Substitutions in a minibinder against a YfiR family protein

The target was a YfiR family protein from Cupriavidus.

Target sequence: MTAQPAPQRTDLVARVVFSLLGYARWPVERDPVQLCVDSTSRYSARLMEGGTLANGRPVRARQVDVLADMLHPACDALYIGAMNEARRKRLSGELTGRPVLVIAEEDFECEVGSMFCLNIRDQQISFRVNLDTLARSGVHVHPGVLQLGRRKGAPS

Starting binder sequence: NNKKKNKQAKKNLKKIKERDKEFRKKIGKSPDEELTEEEEEELRKFMFELAKKFMKEKGYPYSEDKAEQFAEMFAYIAQGKADAEIIN

The two are predicted to dock like this:
Amino acid sequence: MTAQPAPQRTDLVARVVFSLLGYARWPVERDPVQLCVDSTSRYSARLMEGGTLANGRPVRARQVDVLADMLHPACDALYIGAMNEARRKRLSGELTGRPVLVIAEEDFECEVGSMFCLNIRDQQISFRVNLDTLARSGVHVHPGVLQLGRRKGAPS
Amino acid sequence: NNKKKNKQAKKNLKKIKERDKEFRKKIGKSPDEELTEEEEEELRKFMFELAKKFMKEKGYPYSEDKAEQFAEMFAYIAQGKADAEIIN
Repeated sequence: MTAQPAPQRTDLVARVVFSLLGYARWPVERDPVQLCVDSTSRYSARLMEGGTLANGRPVRARQVDVLADMLHPACDALYIGAMNEARRKRLSGELTGRPVLVIAEEDFECEVGSMFCLNIRDQQISFRVNLDTLARSGVHVHPGVLQLGRRKGAPS
Repeated sequence: NNKKKNKQAKKNLKKIKERDKEFRKKIGKSPDEELTEEEEEELRKFMFELAKKFMKEKGYPYSEDKAEQFAEMFAYIAQGKADAEIIN
């Protein structure tokens, strides 16, 4: 097992996810921003350390086990690992009416439950944005987030 | 790309690009010219009507905050600034 690919990916994931959080606004702002991290996620070690967003807001991470149908009530954002469509639909139903920013580590279709779905490569992350999911959430997201997708490497 | 999702995404993109073309005719700029910060603000305001129509067509509960969010994103997409893949 090589440690190099996993640390690179965990660093990239943390950078992208914290950037996404910085572009988001909730109807009731909490400090620290409560980031719930699904225990089955693979590249979340740096996320679990928490941090401070570029806008100065602190982020507190906590581990949750969404596959065991236990969802903590205090999540502002939820970073989830891979799950099948039935679980995505159930999770989406549990989050109905709650302004939770949902980011999926692995959801290639990005059709159900997640606003942002990461495509994690060894040296870059791009992502898909589901506008319908975002529109139905209570979370407002600044359009600058659309440039955080690094599907094609543009210098910046 | 799912053909069904691509068809809807292409229809939405076409509406955004047509609205941007209309705006650029009003201010006398070609599609390749960069907009000033003030012109970007005006484009966002111009996209607000498209955003309201989009929300009505989709059956979303109206919210001025959400209409502004869509208008901002539509303006960003129209200017070719979106690197992320859009799913609707």

Computation, not experiment, underlies every structure and every effect on binding reported here.

Round 1. The predicted effect of Y60H plus A84S on binding was neutral. In a binder loop, His60 kept tyrosine's hydrogen bond to target Asp132 and its packing against Ala135 and Arg136. In the binder's C-terminal tail, Ser84 kept alanine's contacts and added a hydrogen bond to the backbone of target Leu146, without evident benefit. The starting design remained the template.

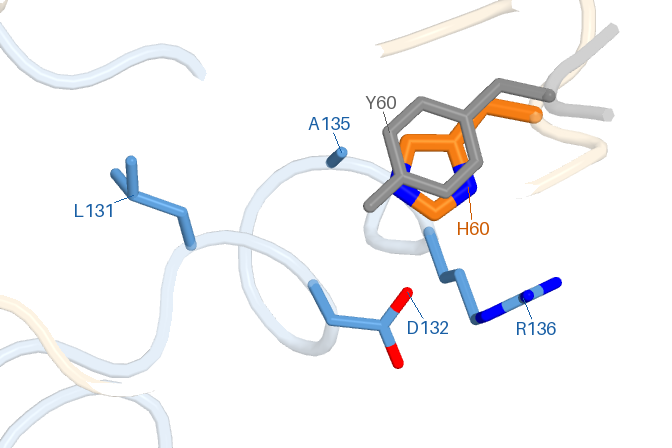
Y60H near target Asp132, Ala135 and Arg136, with the old side chain gray, the new one orange and target residues blue. The close-ups each come from a single predicted structure, whose polar contacts are dashed; the discussion ignores those that don't recur across predictions.

Round 2. Carrying K81Q and A84Y, the binder was predicted to underperform the template. In the tail, Lys81 had only grazed the target, whereas Ala84 had rested against target Phe127 and Leu146, sharing a backbone hydrogen bond with the latter. The variant could not be placed reliably, but since serine was tolerated at 84, tyrosine may have been too bulky.

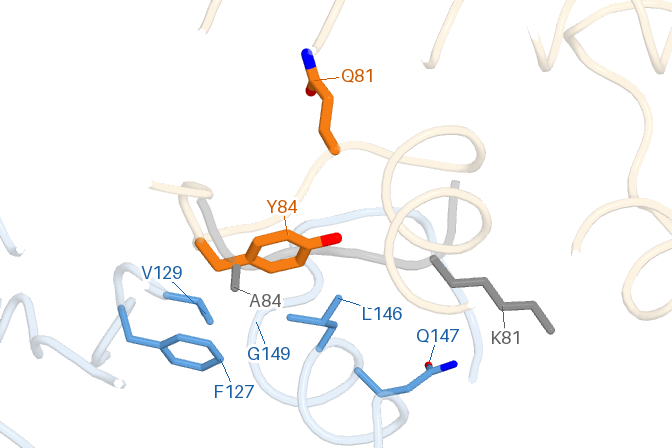
A84Y and K81Q beside target Phe127, Leu146 and Gln147.

Round 3. The binder was altered by M73V and I87W, and its modelled grip loosened. Met73, in helix 3, had reached target Leu134, Val141, Pro143 and Leu146, while Ile87 in the tail had lain against target Arg128 and Asn130. No dependable complex emerged. Valine may have fallen short of the hydrophobic patch, or tryptophan may have crowded the tail.

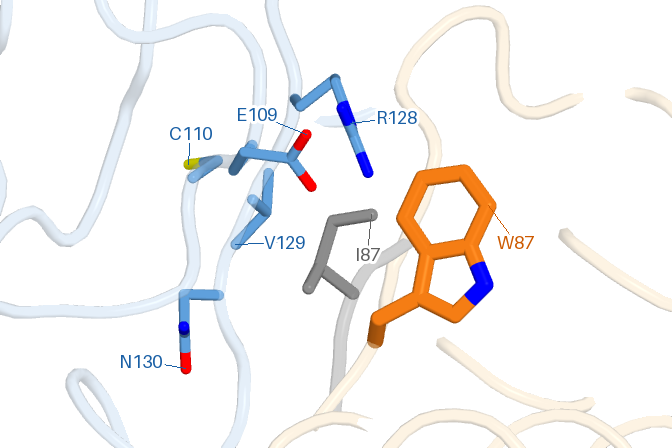
I87W with target Cys110, Arg128, Val129 and Asn130.

Round 4. With E85Y and N88I in the tail, predicted binding ranked alongside the template's. Tyr85 gave up glutamate's salt bridge to target Arg128 but still leaned on that residue and kept the backbone hydrogen bonds to Phe127 and Val129. Ile88 packed against target Leu131, which asparagine had hardly reached. Either the salt bridge mattered little or the new packing offset its loss. Neither substitution was kept.

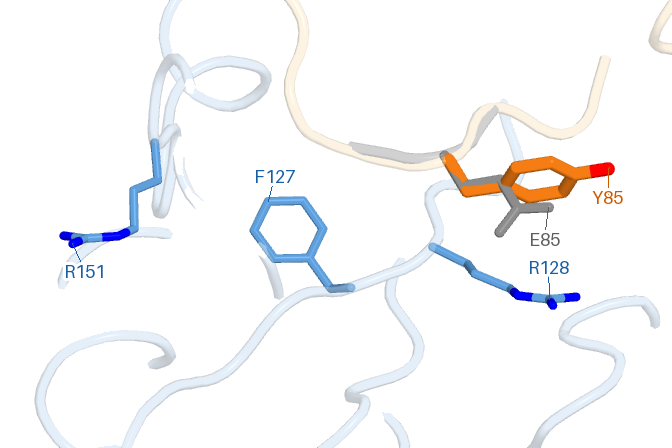
E85Y next to target Phe127, Arg128 and Arg151.

Round 5. For K5R, Q69K and E85Q, the computed consequence for complex formation was a loss. Lys5 in helix 1 had touched target Glu111, Gln69 in helix 3 had hydrogen-bonded to the backbone of target Val141, and Glu85 had paired with target Arg128. The new arrangement was uncertain. Because round 4 tolerated losing that salt bridge, Lys69 was a plausible culprit, though it was not tested alone.

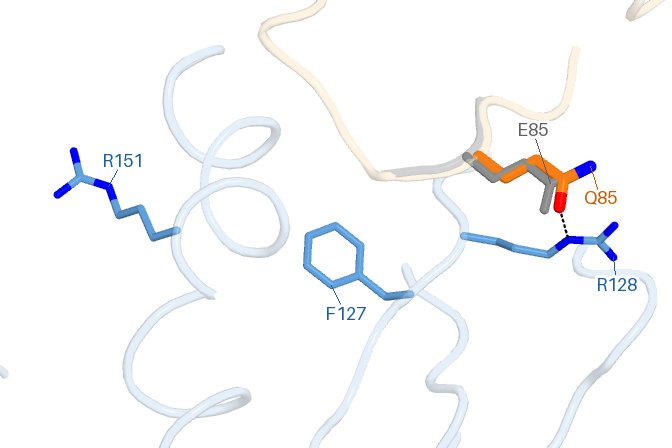
E85Q alongside target Phe127, Arg128 and Arg151.

Round 6. Applied together, Q69N, I87V and N88A were predicted to benefit binding. The shorter amide of Asn69 preserved the hydrogen bond to target Val141. Val87 added contact with target Cys110, and the backbone hydrogen bond to target Leu131 passed from binder position 87 to Ala88. Smaller side chains may have let the tail settle better, although Tyr60 lost its hydrogen bond to target Asp132. This variant became the template.

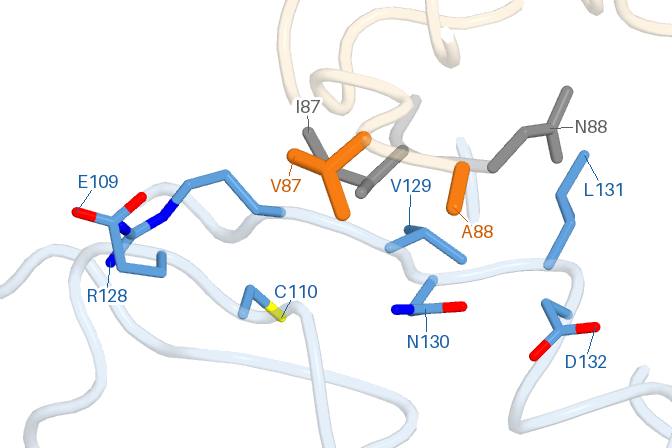
I87V and N88A among target Cys110, Arg128, Val129 and Leu131.

Round 7. The expected effect of K66T, N69Q and A88N was unfavorable for binding. Lys66, in helix 3, had hydrogen-bonded to the backbone of target Leu134 and Val139, whereas the much shorter threonine scarcely met the target. The two reversions also gave up hydrogen bonds, from position 69 to target Val141 and from 88 to target Leu131. Any of these losses could have contributed.

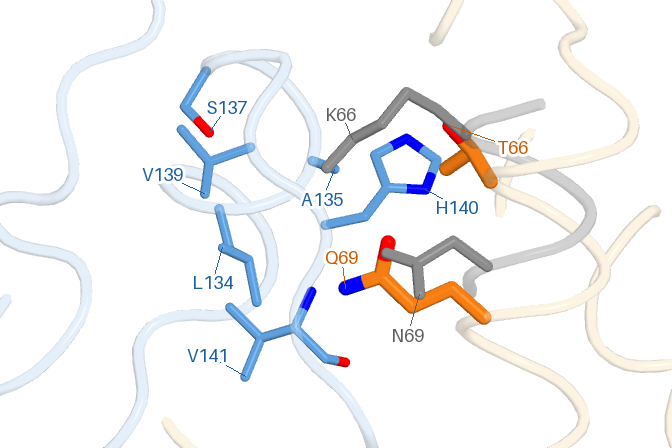
K66T and N69Q facing target Leu134, Val139, His140 and Val141.

Round 8. Given E72D and K81Y, the binder was predicted to fall far short of the template. Glu72 in helix 3 had rested on target Pro143, while Lys81 had been peripheral. Aspartate has less reach and tyrosine adds a bulky ring, but no trustworthy structure was obtained, and those modest original contacts did not explain so large a drop.

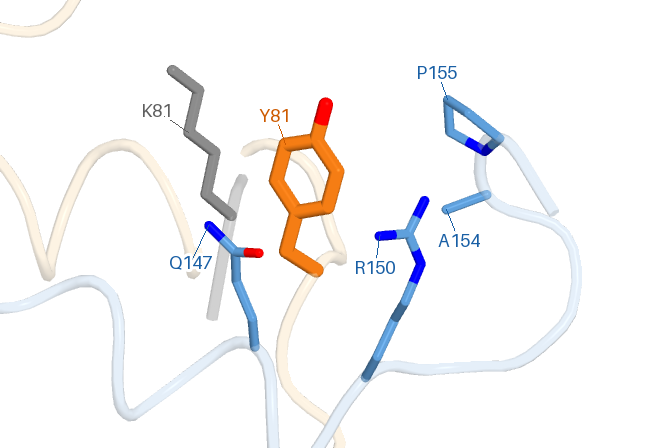
K81Y near target Gln147 and Arg150.

Round 9. M55W and N69W were introduced, and the computed hold on the target weakened. Position 55, in helix 2, stayed at the fringe. Trp69 kept the hydrogen bond to target Val141 and spread beyond His140 onto Leu131, Leu134, Ala135 and Pro143. Meanwhile, binder Lys66 lost its bond to target Leu134 and its contact with Ala135, and binder Phe54 left target Leu131. The large ring may have gained its contacts at its neighbors' expense.

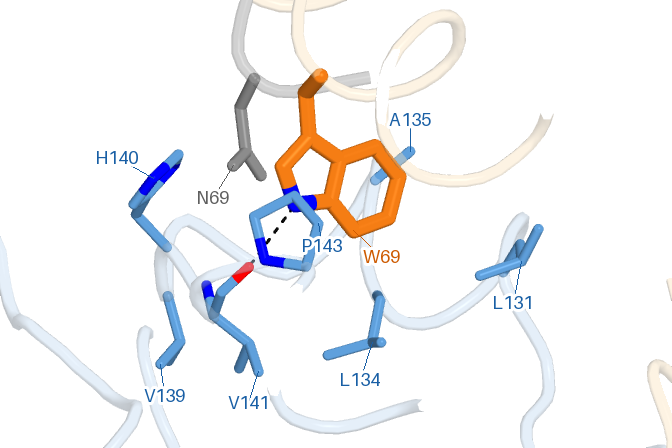
N69W with target Leu131, Leu134, His140 and Val141.

Round 10. With A82L and V87L, predicted binding ranked far below the template's. Ala82 had sat against target Leu146, and Val87 against target Cys110, Arg128 and Asn130. The variant had no well-defined binding mode. Both substitutions enlarged tail residues, and at 87 leucine also removed the beta-branching that suits an extended backbone, which may have weakened pairing with target Val129.

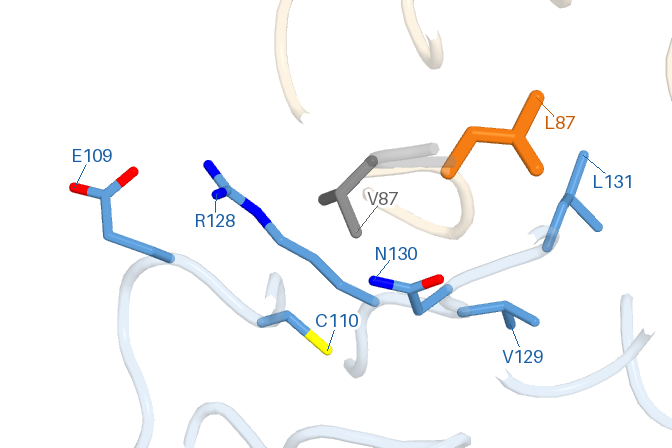
V87L beside target Cys110, Arg128, Val129 and Asn130.

Round 11. K66F and I77V brought a large predicted loss in complex formation. Phenylalanine's side chain could not replace the hydrogen bonds from Lys66 to the target backbone, and valine trimmed a helix 3 residue that had touched target Leu146. The geometry was unresolved, but together with round 7 the result suggested a need for a long hydrogen-bond donor at 66.

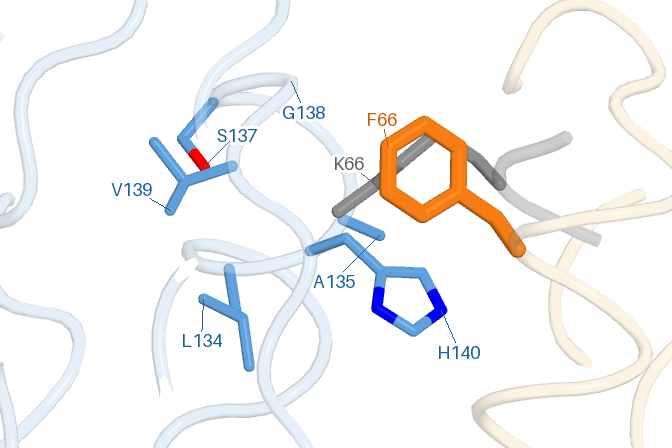
K66F near target Leu134, Ser137 and Val139.

Round 12. Applied to the template, M55R, D65A and N69R were predicted to be highly detrimental to binding. Met55 and Asp65, the latter in helix 3, had made only glancing contact, whereas Asn69 had engaged target His140 and Val141. No reliable placement was found. The added positive charge may have been unwelcome, or arginine may have fitted poorly at 69, as suspected for lysine earlier.

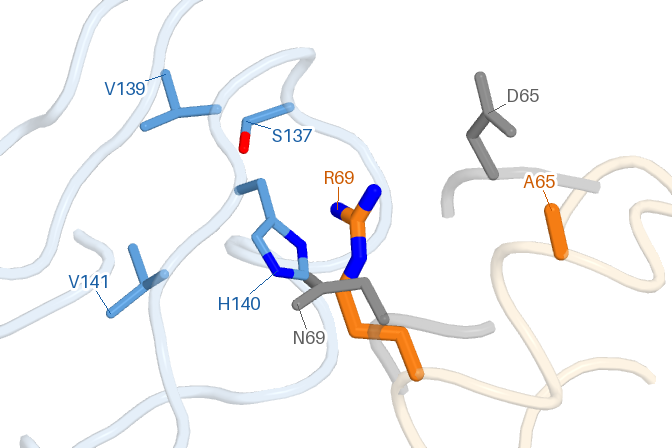
N69R and D65A next to target Val139, His140 and Val141.

Round 13. The modelled effect of Y76Q and A88I on binding was neutral. In helix 3, Gln76 exchanged tyrosine's packing on target Pro143 and Gly144 for hydrogen bonds to the Pro143 backbone and Gln147. Ile88 made the opposite trade, replacing a backbone hydrogen bond to target Leu131 with packing. Gains and losses apparently balanced, and the round 6 design stayed the template.

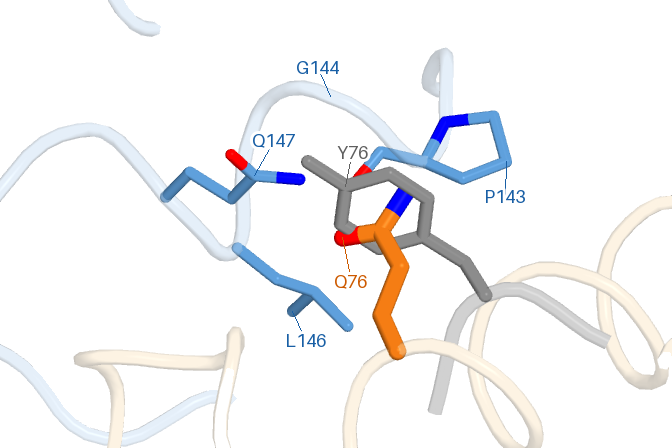
Y76Q alongside target Pro143, Gly144 and Gln147.

Round 14. Bearing Y60I and M73F, the binder was predicted to outperform the template. Met73 had been touching only target Pro143 and Leu146, while Phe73 also reached Leu131, Leu134, Val141, His142 and Val145. Ile60 kept contact with target Ala135 but not Arg136. An aromatic ring filling this largely hydrophobic hollow was the likelier explanation, although the substitutions were never separated. Both were carried forward.

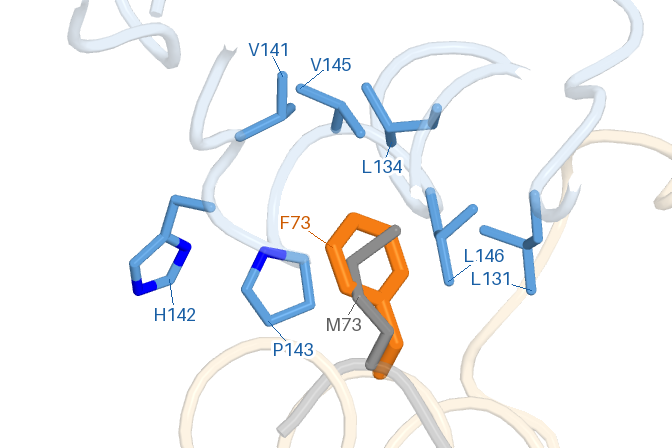
M73F among target Leu131, Leu134, Val141, Pro143 and Leu146.

Round 15. The binder was changed by Y76H, I86L and V87F, and its predicted grip slackened. His76 retained target Pro143 but lost tyrosine's contacts with Gly144 and Gln147. Leu86 met target Leu131 as isoleucine had. Phe87 gained a backbone hydrogen bond to that leucine but lost target Cys110, and binder Ala84 lost its backbone bond to target Leu146. Reduced coverage at 76 or a shifted tail could have been responsible.

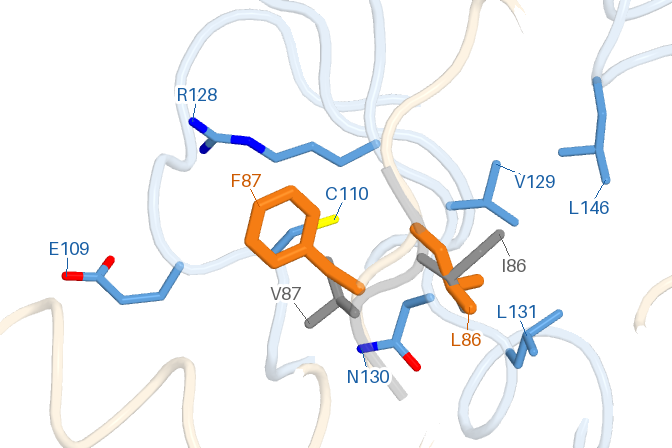
V87F and I86L with target Cys110, Arg128, Leu131 and Leu146.

Round 16. With F70L and A82M, expected binding ranked above the template's. In helix 3, Leu70 kept only target Ala135, where phenylalanine had also touched Leu131 and Leu134. Met82 contacted target Leu146 just as alanine had. These local contacts did not explain the gain, which may have been indirect: binder Phe54 now met target Leu131 and Asp132, and binder Glu72 hydrogen-bonded to target His140. Both substitutions entered the template.

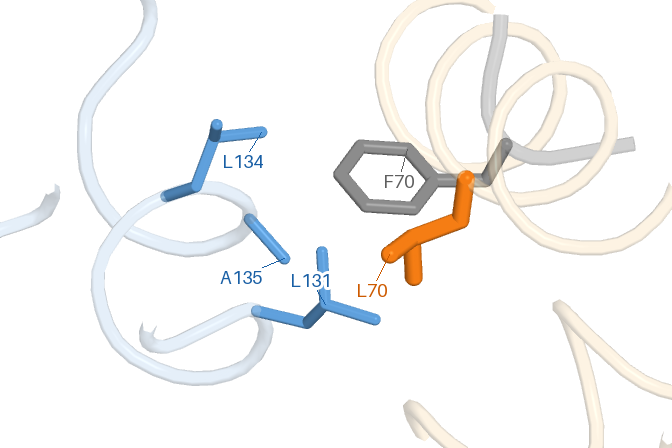
F70L facing target Leu131, Leu134 and Ala135.

Round 17. K81Q, M82A and A88Q made no clear difference to computed complex formation. Lys81 and Ala88 had been barely in contact in this template, and their replacements formed backbone hydrogen bonds with target Gln147 and Leu131, respectively. Ala82 still reached target Leu146, suggesting that methionine's length was dispensable. The extra bonds brought no evident advantage, and the template was unchanged.

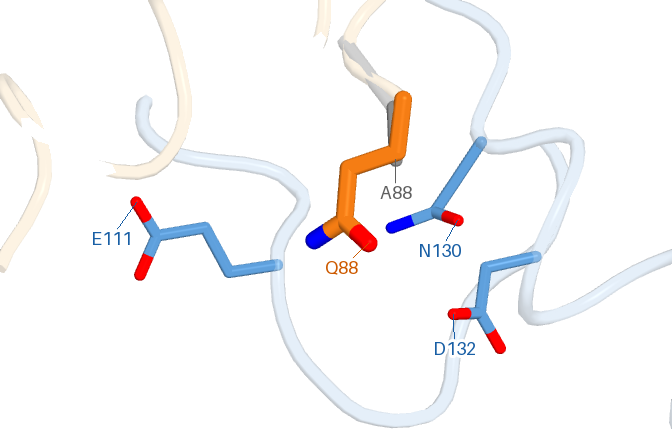
A88Q near target Glu111, Asn130 and Asp132.

Round 18. Applied together, A78G, M82A and D83K were predicted to help binding. Position 78, in helix 3, had no lasting target contact before or after, and Ala82 stayed on target Leu146. Lys83 gave up aspartate's salt bridge and hydrogen bond to target Arg150, instead lying along Gln147 and Gly149 and pairing its backbone with Leu146. Binder Lys66 regained its bonds to target Leu134 and Val139, while binder Glu85 lost its bond to target Phe127. A reseated tail may have outweighed the losses, and all three substitutions were kept.

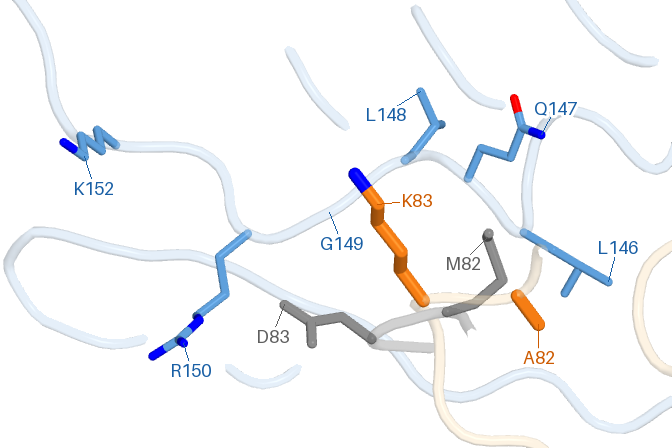
D83K and M82A beside target Leu146, Gln147, Gly149 and Arg150.

The round 18 design was the best overall, with a confidently modelled interface and far better predicted binding than the start. It carried Y60I, Q69N, F70L, M73F, A78G, D83K, I87V and N88A.

Final binder sequence: NNKKKNKQAKKNLKKIKERDKEFRKKIGKSPDEELTEEEEEELRKFMFELAKKFMKEKGIPYSEDKAENLAEFFAYIGQGKAKAEIVA

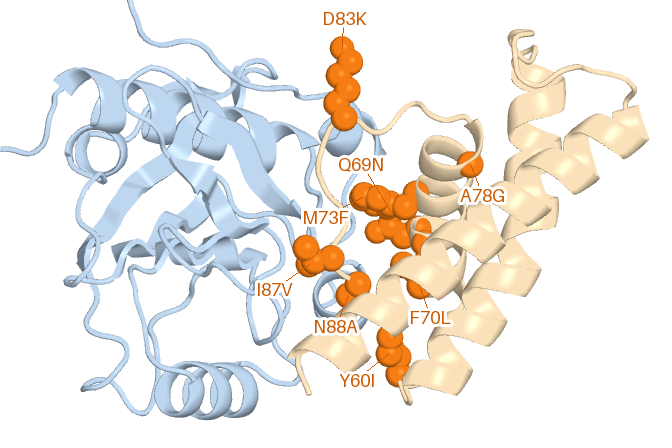
The whole final complex, with the target pale blue, the binder pale orange and side chains that differ from the start as orange spheres.

Taken together, the predictions favored a binder that held this target through helix 3 and an extended tail, though every preference was inferred from substitutions made in groups. On the helix, they favored phenylalanine at 73 to fill the hydrophobic surface formed by target Leu131, Leu134, Val141, Pro143 and Leu146. Around it, they favored lysine at 66 and a compact amide at 69 to hydrogen-bond to the target backbone, with Leu70, Glu72, Tyr76 and Ile77 completing that face. Position 60 accepted several kinds of side chain, and 76 also tolerated glutamine.

In the tail, the predictions favored backbone pairing with target Leu146 and Val129, supported by a small residue at binder position 84, an aliphatic one at 86 and a small beta-branched one at 87. Position 88 was permissive, and the salt bridges from 83 and 85 appeared dispensable. The changes to avoid were those that accompanied weaker predicted binding: replacing Lys66, putting a bulky or positive residue at 69, shortening 72, 73 or 77, and placing tyrosine at 81 or 84, or leucine or an aromatic at 87.